How does a small protein grip a surface where a short hydrophobic stretch, made of methionine, valine and proline, lies among charged side chains? It has to cover the greasy part without stranding the charges around it. That is the problem posed by our target, an Rrf2 family transcriptional regulator from Chitinophagaceae.

Here is the target: MIFSKSSGYAIRAILYLALINNEKSKVRVDDISRELMVPKHFLSKVLKKLVKKGVLDSTKGPYGGFSLNKETLSITLFDLVALTNGELQFDNCVLRLKKCNPSHPCPLHEKMVSFKQDLQRTLMNTSIGDLLNPEQPEFIKSIATI

And here is our starting point, a 70-residue helical minibinder: MIEALIEYARSIDDDEFYRLMAALEAEKDGREPSSKEGRAIQAIFSPFSDEELEELLRAFAEIFDERERQ

A model of the two together, with the target as the first chain:
Amino acid sequence: MIFSKSSGYAIRAILYLALINNEKSKVRVDDISRELMVPKHFLSKVLKKLVKKGVLDSTKGPYGGFSLNKETLSITLFDLVALTNGELQFDNCVLRLKKCNPSHPCPLHEKMVSFKQDLQRTLMNTSIGDLLNPEQPEFIKSIATI
Amino acid sequence: MIEALIEYARSIDDDEFYRLMAALEAEKDGREPSSKEGRAIQAIFSPFSDEELEELLRAFAEIFDERERQ
Repeated sequence: MIFSKSSGYAIRAILYLALINNEKSKVRVDDISRELMVPKHFLSKVLKKLVKKGVLDSTKGPYGGFSLNKETLSITLFDLVALTNGELQFDNCVLRLKKCNPSHPCPLHEKMVSFKQDLQRTLMNTSIGDLLNPEQPEFIKSIATI
Repeated sequence: MIEALIEYARSIDDDEFYRLMAALEAEKDGREPSSKEGRAIQAIFSPFSDEELEELLRAFAEIFDERERQ
């Protein structure tokens, strides 16, 4: 898998918040869990980490919740993956060799290095906001329907 | 009955477990999922008392943490 479970659900949570931003400026973790069928146990940990890193805002109290800020939609998928697990999945050896050694590369090594670099570049050049492309409305709708 | 449900939770994939745990949390909190599928999953937990739901939540939290370490 390219994304960890943590990163994937974090991306979905942010996309969901952006989707409903015009209707609700602040969203409780309960509402996110209800719509996405993702445990509050997970969401609480991930969303608080995103607030601490400045990617989301939170407000306490009965009218509180999580909300977007000016940094939220411009964050790249690459940076979000780094924020949520600190380790990118595509750095592992595809053949699961205990040590991928550039001095004695397997036959796939150069092909896989090029593929991994292209993937990394794609993630660095794709923001959360880019995923909310209005020309792909069925993708937007699918964020909330699991 | 609780033990069988805990064992089932250990056997399913991560996406299924996430939905199952979210449904359990919703039942304990008196919330209703928005989707028909989510409400159907939540119905699995309707027979349990508050004490039994709390026991299930503790067990599911442990399973969740184990899965996150893998």

Every structure and binding effect here is computed; nothing has been measured. A script chooses the replacements, always in the binder, and we compare each mutant with the best design so far.

## A26L + E37R

We begin with A26 in the binder's helix 2 and E37 in helix 3, neither in steady contact with the target. The variant shows better predicted binding, and we keep both replacements. L26 packs against target R34, and R37 reaches target I146. Longer side chains probably add buried surface, though we cannot divide the credit.

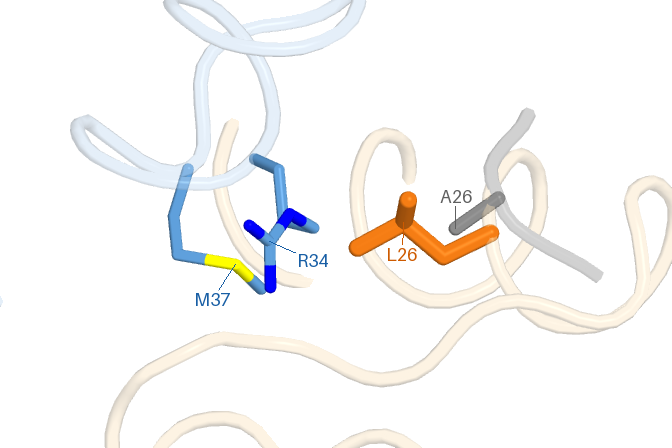
A26L with target R34 and M37, showing the old side chain in gray, the new one in orange and the target's residues in blue. Only one of the repeated predictions is pictured each time, with dashes for its possible hydrogen bonds; some don't hold up in repeat predictions, and the text doesn't count them.

## R37K

Binder R37 rests against target I146. In the model, R37K appears to have no effect on binding. Lysine makes no steady contact, which suggests that touching I146 from here matters little. Arginine stays.

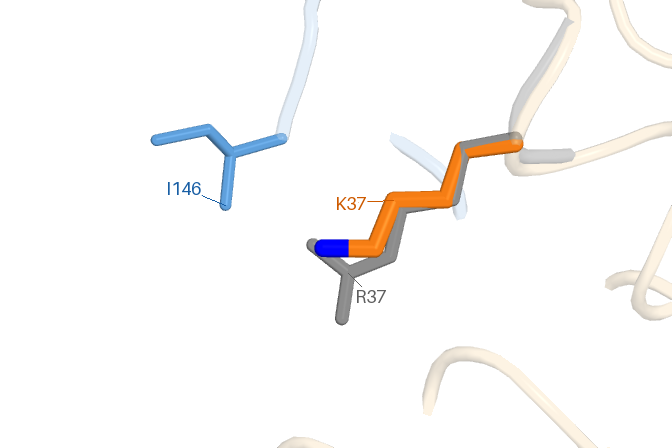
R37K with target I146.

## M1S + E7D + A22G

Binder M1 and E7 have no steady partners, while A22, in helix 2, sits against target M37, V38 and P39. The predicted result is a setback. S1 and D7 still make no steady contact, and G22 only grazes V38 and P39. Glycine is the likely culprit, since it removes a packing methyl group and loosens helices, but it is not tested alone.

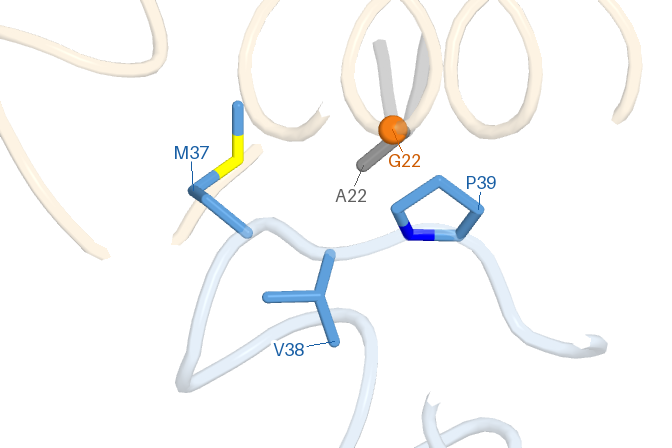
A22G with target M37, V38 and P39.

## A23K + R37K

Binder A23, in helix 2, brushes target M37, and R37 contacts target I146. Compared with the best design so far, this mutant shows a large loss of predicted affinity. The model cannot place it reliably. Since R37K alone is neutral, suspicion falls on lysine at 23, or on the pairing.

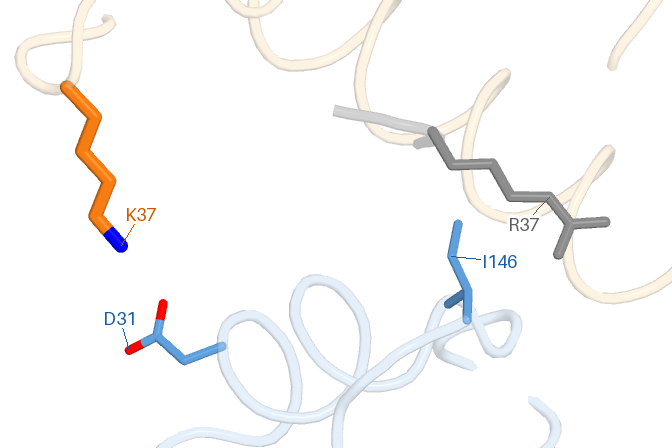
R37K with target D31 and I146, the mutant laid onto the earlier design's pose.

## Y18F + A23P + E25K

All three lie in helix 2. Y18 packs on target K5, Y9, P39 and F42; A23 skims target M37; E25 lies against target P39 and K40, hydrogen-bonding to the K40 backbone. With these replacements, the complex is predicted to form much less readily. No trustworthy pose emerges. Proline may break the helix, and lysine may repel target K40; the lost hydroxyl cannot be judged separately.

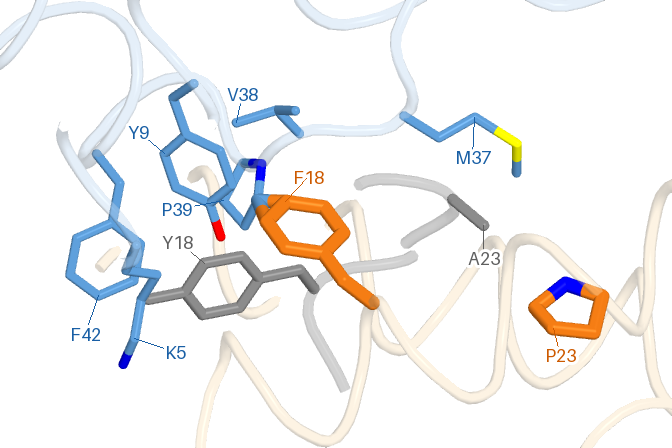
Y18F + A23P with target K5, Y9, M37, V38, P39 and F42.

## I41L + F64R

Binder I41, in helix 3, has no steady target contact, and F64, in helix 4, packs against target F42. Next to the best design so far, the mutant is expected to bind far worse. Its placement is uncertain. Arginine may suit this lysine-rich neighborhood poorly, or leucine may disturb the binder's own packing.

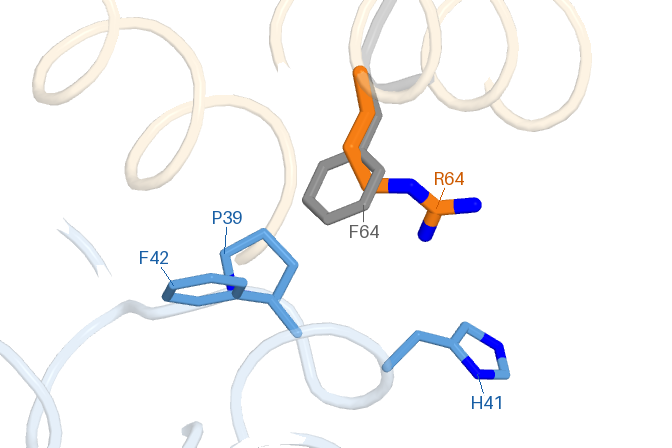
F64R with target P39, H41 and F42, the mutant laid onto the earlier design's pose.

## M21F

M21, in helix 2, touches target P39. The M21F variant shows better computed binding and becomes the best design so far. Phenylalanine covers both P39 and target H41, and binder E25 regains a hydrogen bond to the H41 backbone. A flat, rigid ring plausibly fits these two rings better than flexible methionine does.

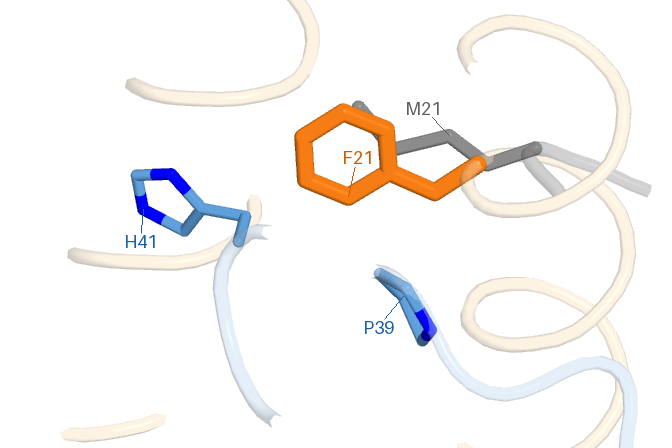
M21F with target P39 and H41.

## F64D

Binder F64 now packs against target H41 and F42. F64D appears to impair predicted binding severely, so we drop it. Aspartate forms a salt bridge with target K5 and a hydrogen bond to H41, but binder D14 loses K5, and Y18 loses target Y9. In this setting, the new polar contacts apparently cannot repay the lost packing.

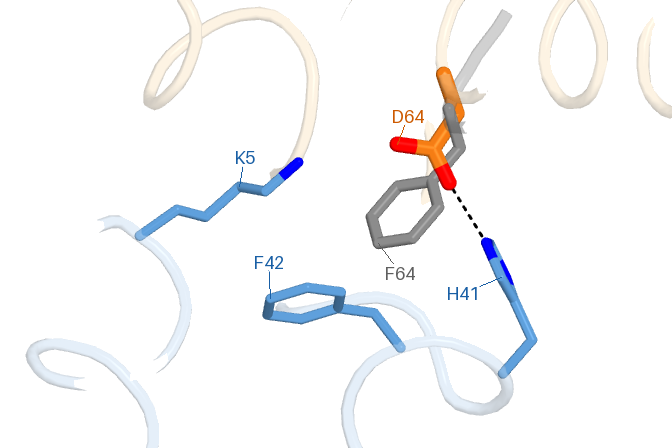
F64D with target K5, H41 and F42.

## G38I + D65Y

G38, in helix 3, lightly touches target M37 and I146. D65, in helix 4, hydrogen-bonds to target H41 and pairs with target K45. The prediction for this pair is a major setback. We get no dependable pose. Isoleucine may crowd a tight spot, and tyrosine cannot keep the salt bridge; either could be responsible.

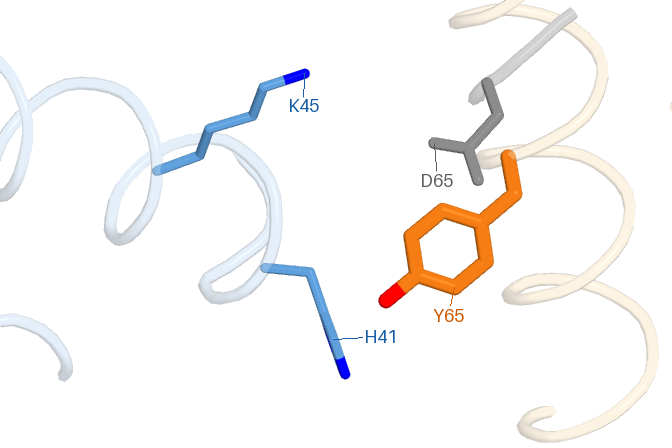
D65Y with target H41 and K45.

## Y18H + A61I + F64D

Binder Y18 packs on target Y9, V38, P39 and F42. In helix 4, A61 just reaches target H41, while F64 covers H41 and F42. Compared with the best design so far, the mutant gains predicted affinity, and all three replacements carry forward. H18 packs on target K5, Y9, P39 and F42 and hydrogen-bonds to Y9, while I61 and D64 both lie against H41.

Notice that F64D, so costly alone, works in this company. Perhaps I61 restores hydrophobic cover while H18 secures Y9, but we cannot separate their contributions.

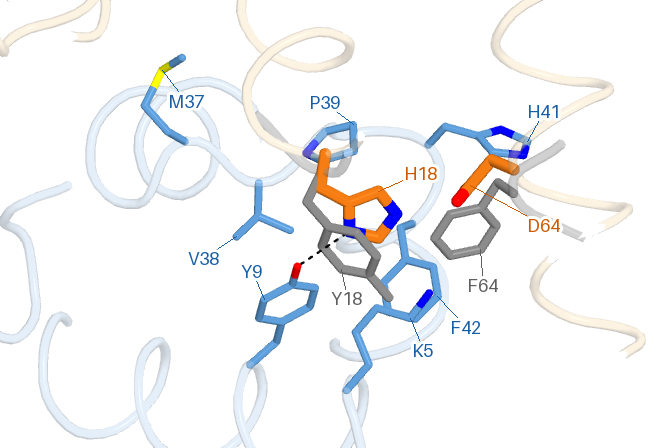
Y18H + F64D with target K5, Y9, M37, V38, P39, H41 and F42.

## L26I + S34D

Binder L26 leans on target R34, and the binder's loop residue S34 hydrogen-bonds to target E35. With these replacements, the modelled complex forms much less readily. I26 touches target R34 and M37, but D34 has no steady partner, and binder E32 and P33 lose their contacts with those same two residues. Repulsion from E35, or isoleucine's different branching, may displace the loop.

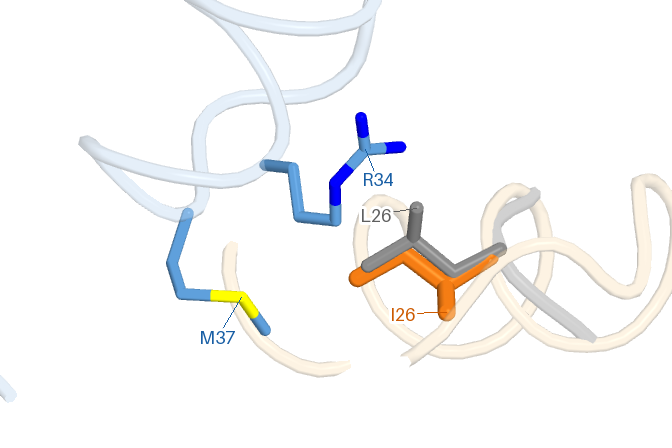
L26I with target R34 and M37.

## D13S + S34A + A43Q

Binder D13, in a loop, and A43, in helix 3, lack steady target contacts; S34 bonds to target E35. Next to the best design so far, this mutant is predicted to bind equally well, and we do not adopt it. A34 packs against target R34 and E35, perhaps offsetting the lost bond. S13 and Q43 find no steady partners.

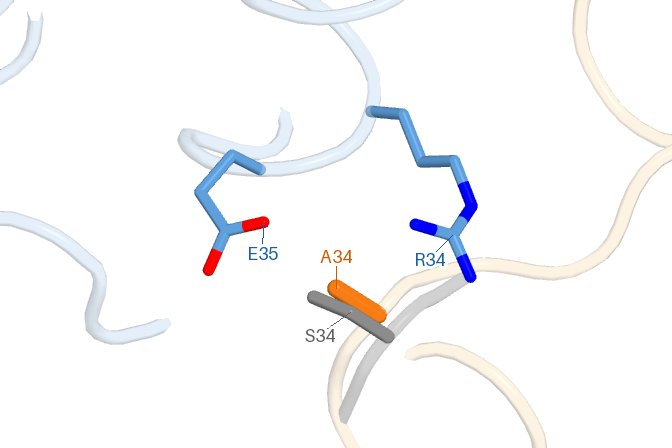
S34A with target R34 and E35.

## F21Y + D64S

Binder F21 covers target P39 and H41, and D64 also touches H41. The variant shows far poorer predicted binding. Y21 retains only P39, S64 has no steady contact, and binder I61 and D65 let go of H41 too. Losing the grip on that histidine probably explains the drop, whichever replacement starts it.

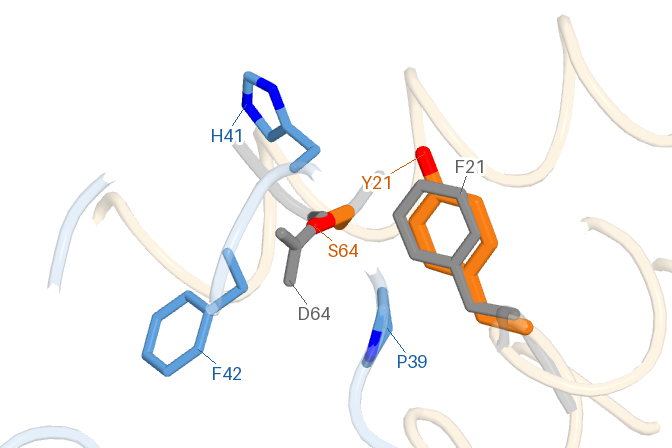
F21Y + D64S with target P39, H41 and F42.

## Y8L + S34A

Binder Y8, in helix 1, makes no steady target contact, and S34 has its bond to target E35. The pair appears to leave computed binding unchanged, and is set aside. L8 stays off the interface and A34 rests against E35, so apparently little is at stake.

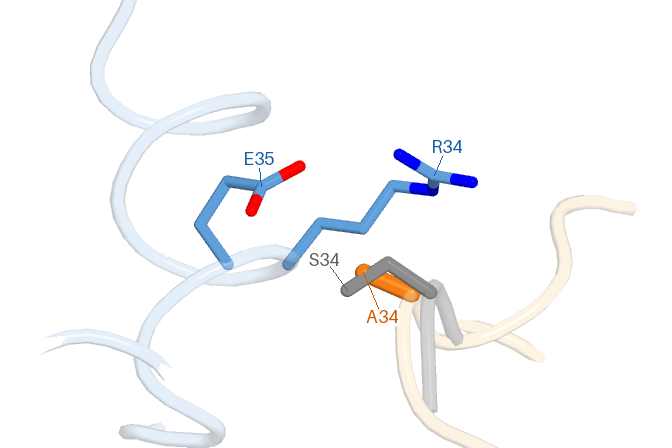
S34A with target R34 and E35.

## A40E + D65E

A40, in helix 3, has no steady partner, while binder D65 engages target H41 and K45. The predicted change is neutral, and we keep the existing residues. E40 gains no contact, E65 only grazes H41 and K45, and binder D64 slips off H41. The contacts do not explain why this costs so little.

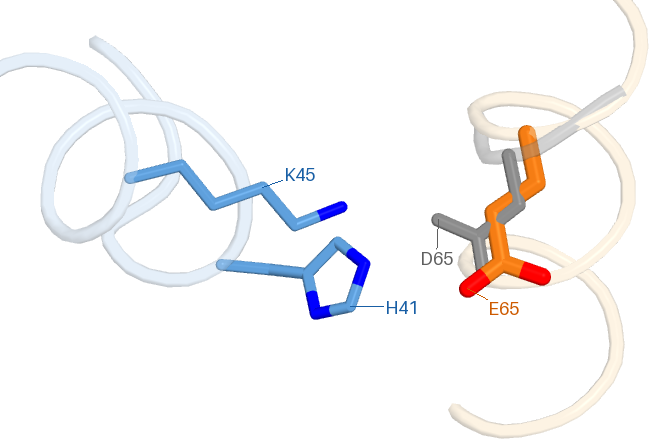
D65E with target H41 and K45.

## R19K + A23K

In helix 2, R19 packs against target I146 and A23 brushes target M37. Compared with the best design so far, the mutant suffers a large loss of predicted affinity. Both lysines merely graze M37. Binder R31 loses its salt bridge to target D31, which binder R37 takes over, and binder E32 loses its backbone bond to target R34. Lysine at 23 is again suspect, perhaps because it crowds the loop, though it is never isolated.

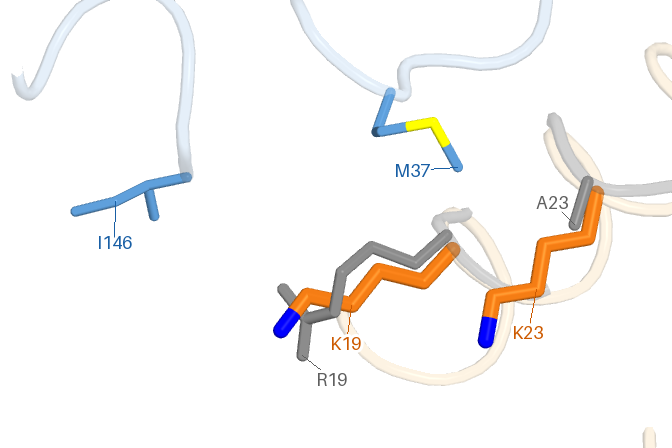
R19K + A23K with target M37 and I146.

## S34A

Binder S34 hydrogen-bonds to target E35. With S34A alone, the complex is predicted to form just as readily. Alanine packs against E35 instead, suggesting that the hydrogen bond is dispensable. Serine stays.

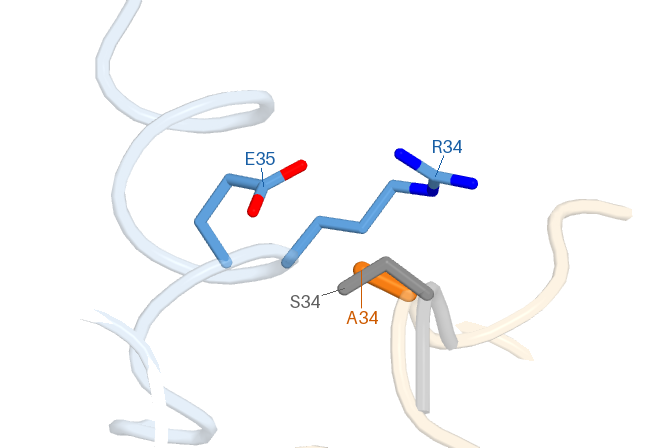
S34A with target R34 and E35.

## What this target wants

The best design overall carries Y18H + M21F + A26L + E37R + A61I + F64D. It has a confidently modelled interface and is predicted to bind far better than the start.

Its sequence is: MIEALIEYARSIDDDEFHRLFAALELEKDGREPSSKRGRAIQAIFSPFSDEELEELLRAFIEIDDERERQ

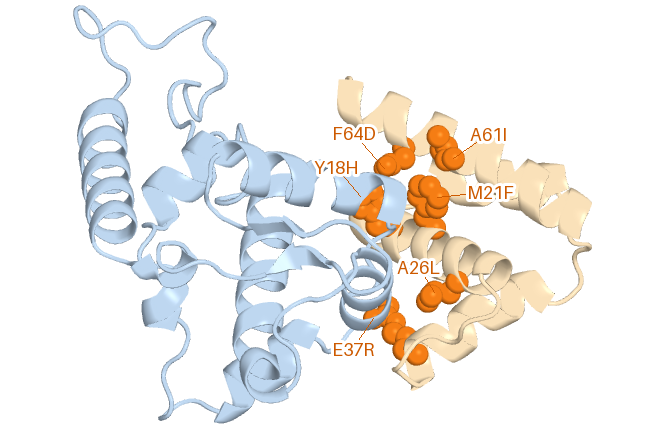
The final complex, with the target pale blue, the binder pale orange and the side chains that differ from the start as orange spheres.

The predictions favor a binder whose helix 2 covers the target's hydrophobic stretch: histidine at 18 against Y9 and F42, phenylalanine at 21 over P39 and H41, and alanine at 22 against M37, V38 and P39. Binder L26 extends the packing to target R34. From helix 4, I61, D64 and D65 gather around target H41, with aspartate at 64 favored only alongside H18 and I61.

Around the rim, the favored design meets the target's lysines with acids: binder D14 at K5, E25 and D29 at K40, and D65 and E68 at K45. There is some freedom, with serine or alanine at binder position 34, arginine or lysine at 37, and aspartate or glutamate at 65.

The predictions argue against removing the ring at binder position 64 without other changes, and against uncovering target H41. More tentatively, because these come only in combinations, they disfavor glycine at binder position 22, lysine or proline at 23, lysine at 25, aspartate at 34, and bulky side chains at 38 or 65.